A tryptophan in a loop near the target's C-terminus stood out at this site, with side chains from all three CDRs of a 125-residue nanobody gathered around it. The target was a bacterial helix-hairpin-helix domain-containing protein. All structures and binding outcomes here were predicted from modeled complexes, not measured.

Target sequence: MHTISGRRNHRGAVKAKRSRPPEELQNIPGVGPSLARDLTDLGYDRVSQLRGSDPEQMYQKLCALRGEHIDRCVLYVFRCAVYFAGNSVHDPELLKWWNWKDAK

Starting binder: EVQLLESGGGLVQPGGSLRLSCAASGRTSGIFSMGWFRQAPGKGREFVATIIVIPGKTYYGDSVKGRFTISRDNSKNTAYLQMNSLRAEDTAVYYCAASTGYSIYTRSAEDYNYWGQGTQVTVSS

The predicted pose of the binder on its target:
């Protein structure tokens, strides 16, 4: 994990502010460093914590947290992410985050 | 809470067709998938078909693949099961089921949170 959630080195090494988002979250399809940081800001440190989450709520909370409208493809990535986290065996088509766009 | 109401069951001759409907009501916005299971006398529930609401991906049990088609009208929150080329072995009570919360694996009955009351399909000459 983590975090790296435990926040900082205490042993006299050069103290660097941890700006890297958790590497585990970047295993999620479509999640790079920026979205991993977004997920951390929403309270997710590990993939397993996404299980059972509501992607619409995740998206709305992120918009509120940033104080702006965020591109809707982020919602599609969140749908894919919750599916990814909730299943040990995956349909390859459902790992393509763009397939989670709104139905017509 | 979601309520599911099946309709369209009945008596049909071998080779015939039926279309089952499952109307969802209540808090339907959280539905991840809708599907059909069936239970013949003396048997456990068998997976028939499921549709994931977004992105509309469908899955079928091996015994019905090529003969049955699941679809959904999102505006009506209704899933349909078109059953063609019916056989005596398709005789069963058919149950509609719905899953919420983007749960795992949609082919297993344990993955479904809500169930209808069932509709009888009888295929008999």
């Amino acid at each position: 994990m983590h975090t790296i959630s435990g926040r900082r080195n205490h042993r006299g090494a050069v103290k660097a502010k941890r700006s890297r988002p958790p590497e585990e979250l970047q295993n999620i399809p479509g999640v790079g460093p920026s979205l991993a940081r977004d997920l951390t800001d929403l309270g997710y440190d590990r993939v397993s914590q996404l299980r059972g989450s509501d992607p619409e709520q995740m998206y709305q909370k992120l918009c509120a947290l940033r104080g702006e409208h965020i591109d809707r493809c982020v919602l599609y990535v969140f749908r894919c992410a919750v599916y990814f986290a909730g299943n040990s065996v995956h349909d390859p088509e459902l790992l393509k985050w763009w397939n989670w766009k709104d139905a017509k | 809470e979601v309520q599911l109401l099946e309709s369209g069951g009945g008596l049909v001759q071998p080779g015939g067709s039926l279309r089952l409907s499952c109307a969802a009501s209540g808090r339907t916005s959280g539905i991840f998938s809708m599907g059909w299971f069936r239970q013949a006398p003396g048997k456990g529930r068998e997976f028939v078909a499921t549709i994931i609401v977004i992105p509309g991906k469908t899955y079928y049990g091996d015994s019905v693949k090529g003969r049955f088609t699941i679809s959904r009208d999102n505006s009506k929150n209704t899933a349909y099961l078109q059953m063609n080329s019916l056989r005596a072995e398709d005789t069963a009570v058919y149950y509609c089921a719905a899953s919420t919360g983007y749960s795992i694996y949609t082919r297993s009955a344990e993955d479904y949170n809500y169930w209808g009351q069932g509709t009888q399909v009888t295929v008999s000459s």

The tryptophan, target W100, initially touched binder F32 in CDR1, I54 and P55 in CDR2, and Y102 in CDR3. Binder K57 and Y59 engaged target D91, while binder I104 and Y105 met the target around G86 and N87. Each mutant was built from and compared with the best design so far, called the reference.

## Mutant 1: I104G

Once I104G was in the sequence, predicted affinity was higher. The CDR3 isoleucine had rested against target G86 and N87. Glycine made no steady contact, but binder Y102 gained packing against target Y83 and a backbone hydrogen bond to N87. Removing the branched side chain may have let the loop settle more favorably. This mutant became the reference.

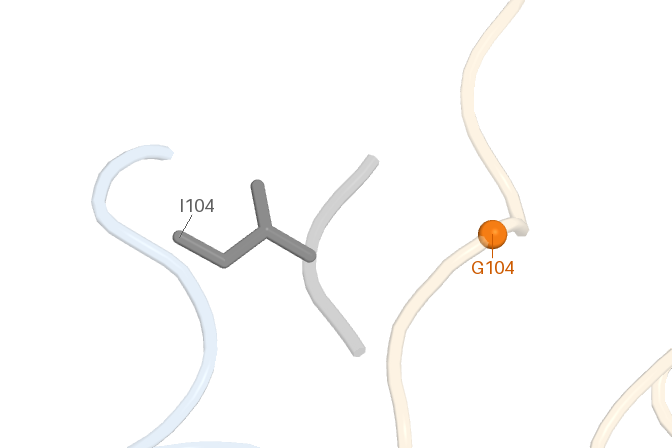
I104G, with the old binder laid onto the new pose, the old residue gray and the new orange; target residues, blue in other close-ups, were too distant to draw. Dashes in these pictures mark polar contacts in a single prediction; some don't hold up in repeat predictions, and the text doesn't count them.

## Mutant 2: I54H

I54H amounted to a downgrade in predicted binding. In the reference, this CDR2 isoleucine lay against target R79. Histidine kept that contact, touched target D102 and hydrogen-bonded to the backbone of A103. The added contacts did not explain the loss, and isoleucine stayed.

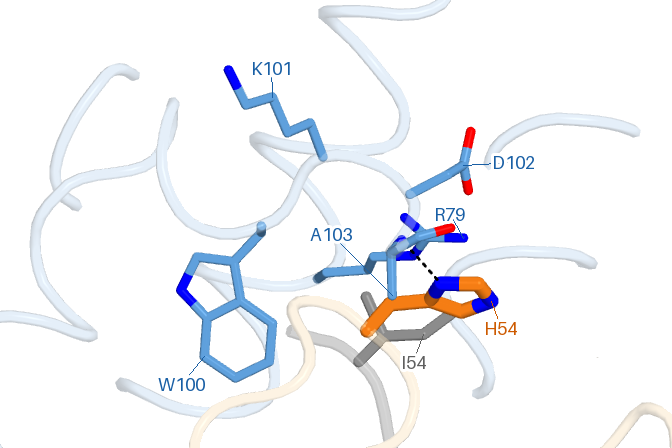
I54H beside target R79, W100, K101, D102 and A103.

## Mutant 3: F32L/I54T

Computationally, the binder carrying F32L/I54T bound much less favorably than the reference. Binder F32 had touched target W100, and I54 had touched target R79. With both side chains made smaller, the binder could not be placed reliably. Lost packing was a plausible cause, though neither swap could be blamed individually. Both were discarded.

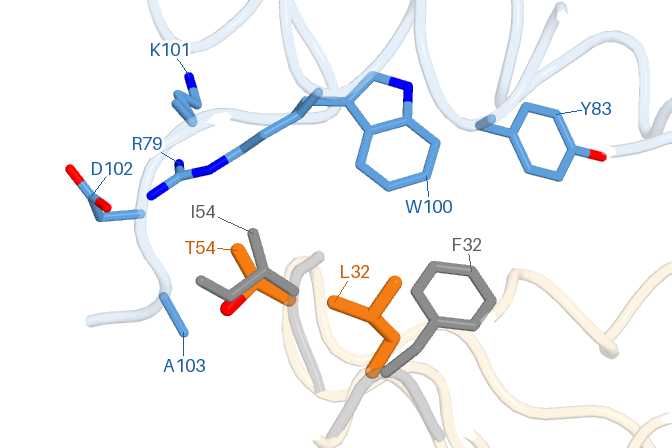
F32L/I54T laid onto the earlier design's pose, near target R79, Y83, W100 and A103.

## Mutant 4: P55V

The P55V mutant's predicted affinity rose above that of the reference. The binder's CDR2 proline had contacted target L94, N99 and W100, whereas valine touched only W100. However, neighboring binder I54 gained a main-chain hydrogen bond with the backbone of target A103. Proline restricts backbone geometry, so releasing it may have improved the loop's fit. V55 was carried forward.

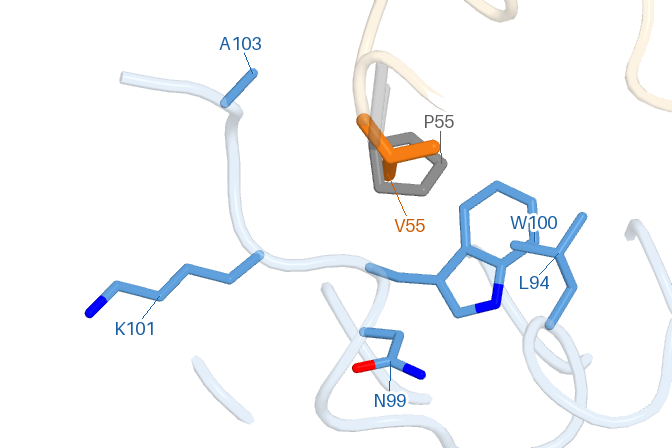
P55V with target L94, N99, W100, K101 and A103.

## Mutant 5: I54H beside V55

The I54H mutant, now containing V55, was predicted to be a weaker binder than the reference. Histidine kept target R79, added W100 and traded the bond with A103 for one to the K101 backbone. Binder I52 also reached target W100, and V55 reached target L94 and N99. Again the richer contacts left the loss unexplained, and the swap was dropped.

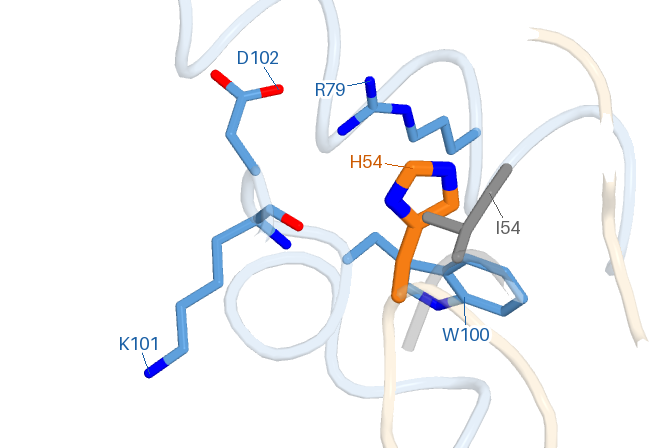
I54H among target R79, W100, K101 and D102.

## Mutant 6: K57E

Swapping in K57E left a far weaker binder in the prediction. The CDR2 lysine had formed a salt bridge with target D91, and the mutant had no dependable binding orientation. Glutamate presumably replaced an attraction with repulsion between two carboxylates. Lysine was retained.

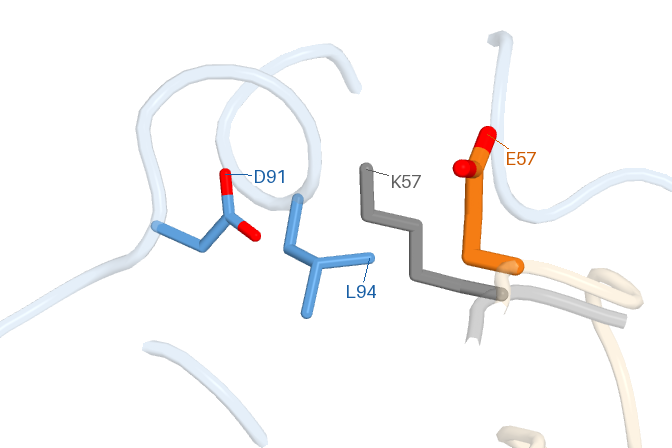
K57E near target D91 and L94.

## Mutant 7: I54Y

With I54Y in the sequence, computed affinity was much lower. Tyrosine lay against target R79 and W100 and hydrogen-bonded to R79, but the main-chain bond with target A103 disappeared. The large ring may have been hard to accommodate without shifting CDR2. The reference was unchanged.

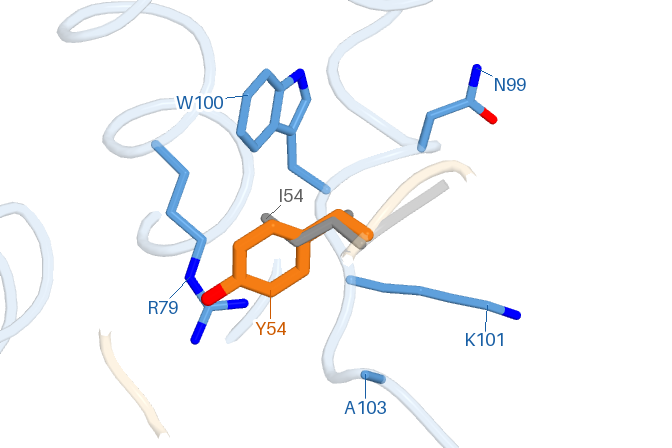
I54Y, with the old binder laid onto the new pose, beside target R79, N99, W100, K101 and A103.

## Mutant 8: Y105E

Y105E was a roughly neutral swap for predicted binding. The CDR3 tyrosine had only grazed target N87, and glutamate found no lasting partner. The aromatic ring had apparently contributed little, so even a charged replacement was tolerated. The swap was not adopted.

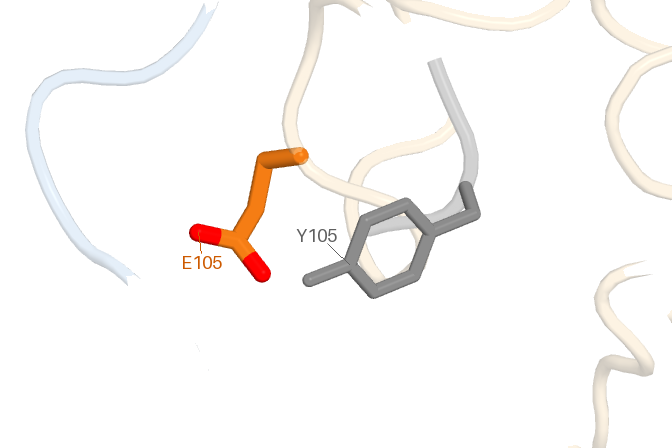
Y105E, with the old binder laid onto the new pose and no target residue close enough to draw.

## Mutant 9: F32P

In the calculations, the binder carrying F32P compared very unfavorably with the reference. Position 32 lost its contact with target W100, and binder Y102 lost target Y83, although V55 gained target N99. Proline both removed a projecting hydrophobic group and constrained the CDR1 backbone, and either effect could have mattered. It was set aside.

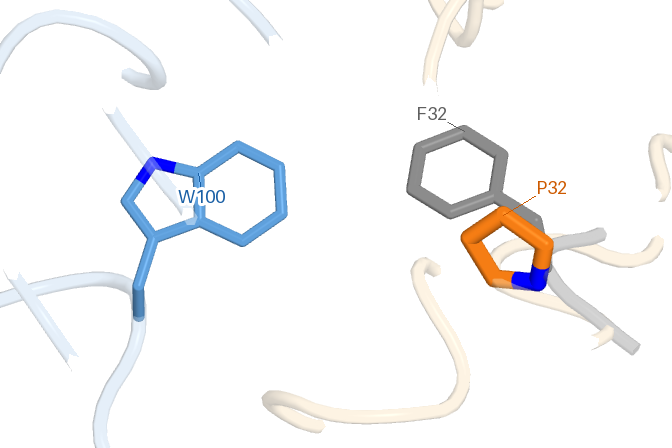
F32P next to target W100.

## Mutant 10: Y105M

The Y105M mutant's modeled affinity climbed above that of the reference. Where tyrosine had merely brushed target N87, methionine settled against target Y83. Its flexible, sulfur-containing side chain suits aromatic surfaces, and it probably supplied packing that neither tyrosine nor glutamate had offered. M105 joined G104 and V55 in the reference.

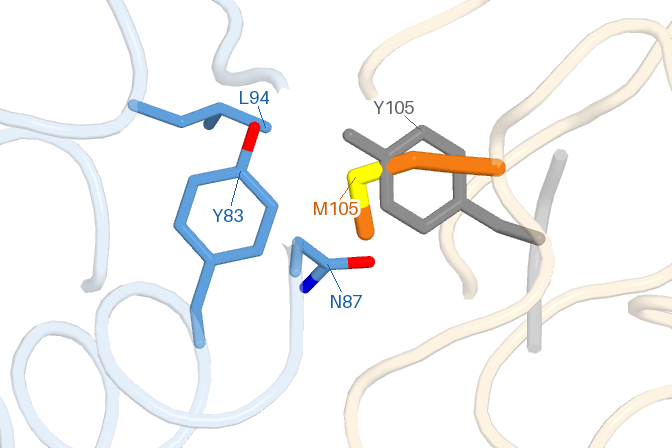
Y105M with target Y83, N87 and L94.

## Mutant 11: V55P

The V55P mutant, which restored the starting residue, was a much weaker predicted binder than the reference. Proline contacted target L94 and N99 in place of W100. Binder I54 gained target W100 but lost its main-chain bond with A103. This mirrored mutant 4 and supported the inference that proline held CDR2 in a less suitable shape. Valine stayed.

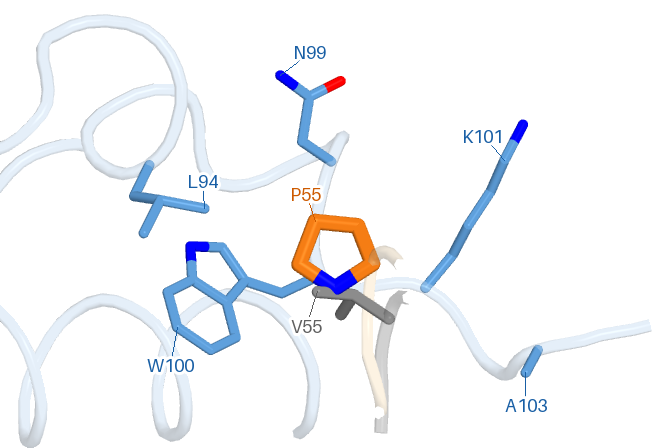
V55P beside target L94, N99, W100, K101 and A103.

## Mutant 12: I54T

Swapping in I54T alone was predicted to weaken binding greatly. Threonine preserved the main-chain bond with target A103 but no longer leaned on R79. Arginine has a nonpolar stem, which the shorter, more polar threonine probably could not cover. The backbone bond alone seemed insufficient, and the swap was rejected.

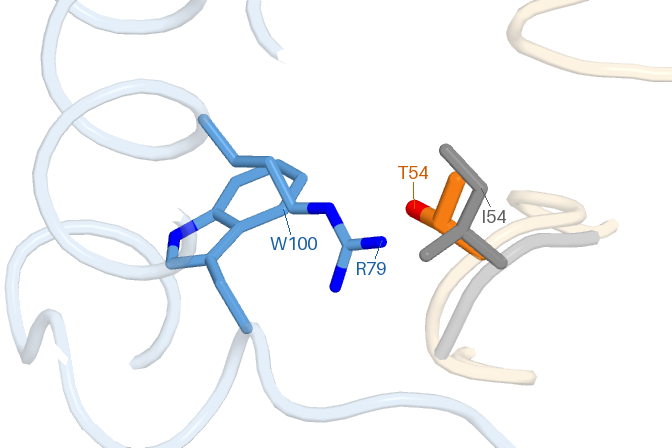
I54T near target R79 and W100.

## Mutant 13: Y102L

Once Y102L was present, expected affinity was far lower. This CDR3 tyrosine had spanned target P55, R79, V82, Y83 and W100, with a backbone hydrogen bond to N87. The leucine mutant yielded no trustworthy complex. Hydrophobicity alone apparently could not replace a broad, flat ring, and Y102 was kept.

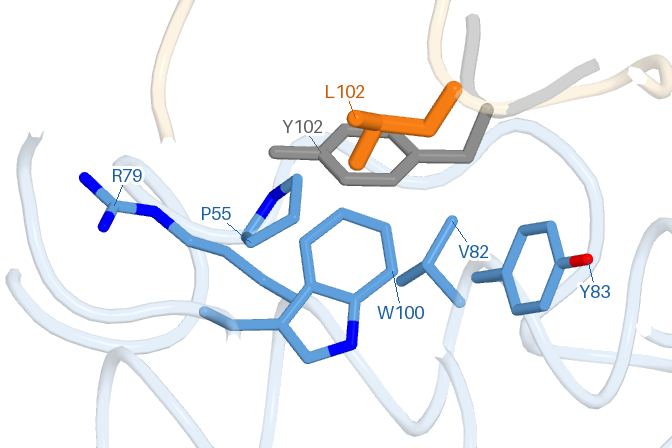
Y102L among target P55, R79, V82, Y83 and W100.

## Mutant 14: I54D/G56L

I54D/G56L represented a large downgrade in modeled binding. Like threonine, aspartate kept the main-chain bond with target A103 and lost the packing against R79, forming no salt bridge despite its opposite charge. Leucine rested on A103, which the CDR2 glycine had hardly reached. Either the lost packing or the loss of glycine's flexibility could have been responsible. Neither swap was kept.

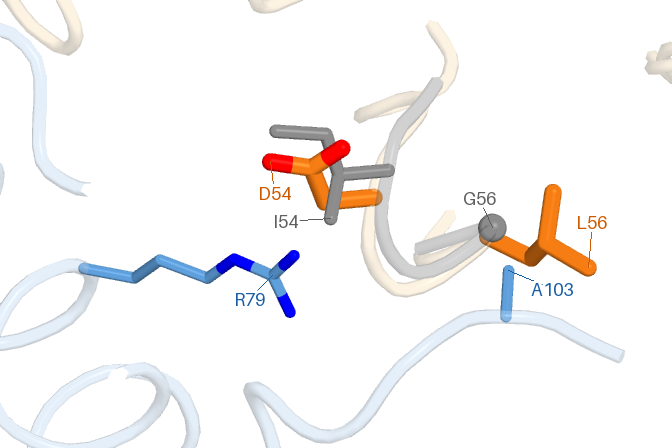
I54D/G56L with target R79 and A103.

## Mutant 15: Y102F/S103H

Computationally, the binder carrying Y102F/S103H bound far less well than the reference. Phenylalanine retained all of tyrosine's partners. Serine had only skimmed target G86 and N87, whereas histidine hydrogen-bonded to the G86 backbone, and binder M105 gained target D91. These contacts did not account for the decline, and the missing hydroxyl could not be separated from the added bulk next door. The pair was dropped.

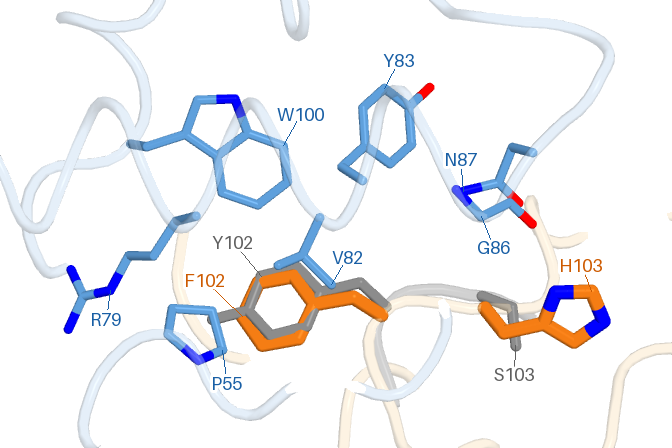
Y102F/S103H with target P55, R79, V82, Y83, G86, N87 and W100.

## Mutant 16: F32I/I54H

The F32I/I54H mutant's predicted affinity exceeded that of the reference. Isoleucine at 32 touched target W100 only lightly, where phenylalanine had packed against it. H54 lay against target R79 and W100 and bonded to the backbone of K101 instead of A103. Binder I52 gained target W100, and V55 gained target L94 and N99.

The same CDR2 contacts had accompanied a loss in mutant 5. A smaller residue at 32 may have made room for this arrangement around the tryptophan, but F32I was never tested alone, and M105 had also arrived in the meantime. Both swaps entered the reference together.

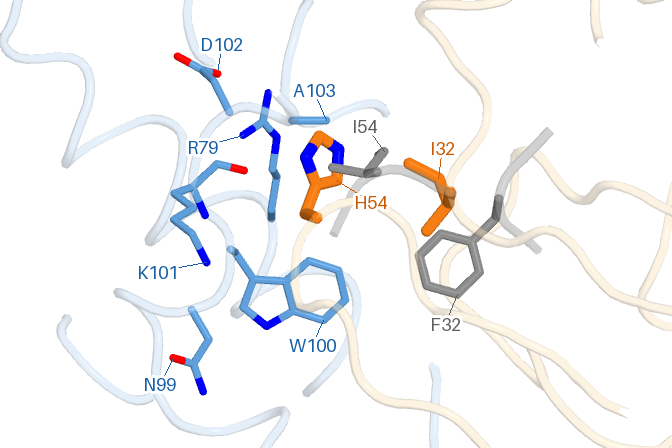
F32I/I54H beside target R79, N99, W100, K101, D102 and A103.

## Mutant 17: S103E

The S103E mutant was about level with the reference in predicted binding. The CDR3 serine by now rested on target G86 and hydrogen-bonded to its backbone. Glutamate kept the packing but bonded to the backbone of target G52, apparently an even trade. Serine remained.

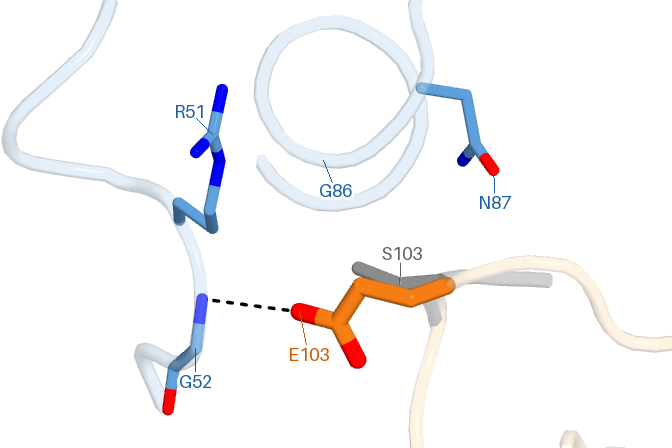
S103E near target R51, G52, G86 and N87.

## Mutant 18: V53A/Y59F

Swapping in V53A/Y59F left a much weaker binder in the model. In CDR2, alanine lost valine's faint contact with target A103. Phenylalanine touched target D91 and L94 but lacked the hydroxyl for tyrosine's hydrogen bond to D91. That bond was a likely factor, although valine might also have supported the loop. Neither swap was carried forward.

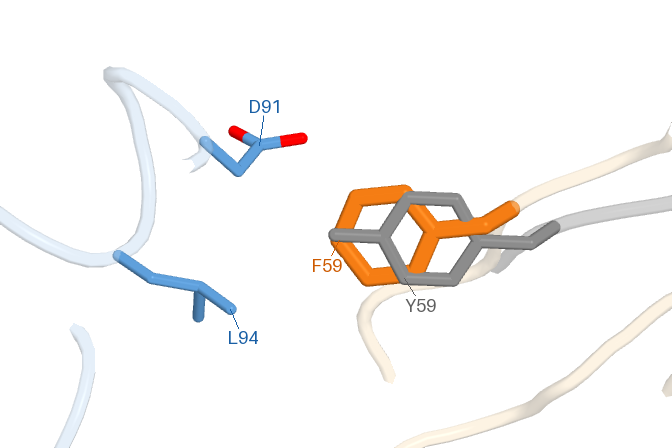
Y59F beside target D91 and L94.

## The final design and the target's preferences

The best design was mutant 16, which carried F32I/I54H/P55V/I104G/Y105M. It was predicted to bind far better than the starting nanobody, and its interface was modeled with confidence.

Final binder: EVQLLESGGGLVQPGGSLRLSCAASGRTSGIISMGWFRQAPGKGREFVATIIVHVGKTYYGDSVKGRFTISRDNSKNTAYLQMNSLRAEDTAVYYCAASTGYSGMTRSAEDYNYWGQGTQVTVSS

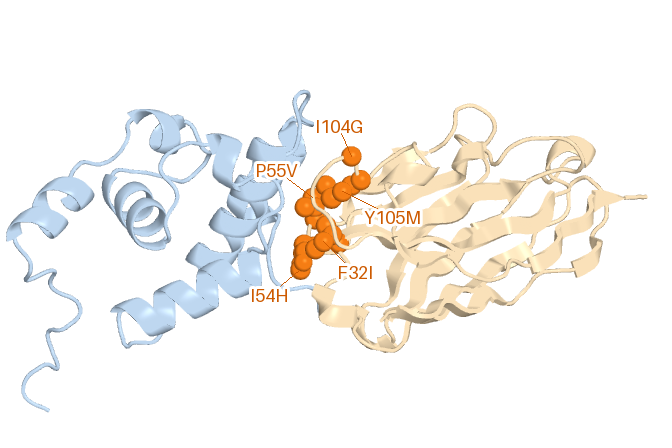
The whole final complex, with the target pale blue, the binder pale orange and the side chains that differ from the start as orange spheres.

In CDR3, the predictions favored tyrosine at 102, spread across target P55, R79, V82, Y83 and W100. Serine or glutamate served at 103, each bonding to the target backbone. Glycine was preferred to isoleucine at 104, where it finally made a backbone hydrogen bond to target N87, and flexible, nonpolar methionine at 105 suited target Y83.

In CDR2, they favored positively charged K57 and hydrogen-bonding Y59 facing target D91, with aliphatic I52 and V55 covering target L94 and W100. Position 54 called for a medium-sized side chain against target R79: isoleucine, or histidine when accompanied by I32 and M105. Framework N74 also touched target A103 and K104 but was never varied.

The predictions disfavored proline at binder positions 32 and 55, a negative charge at 57, threonine or tyrosine at 54, and leucine at 102. They also went against I54D/G56L and both pairs that removed a tyrosine hydroxyl, although the individual swaps in those pairs remained untested.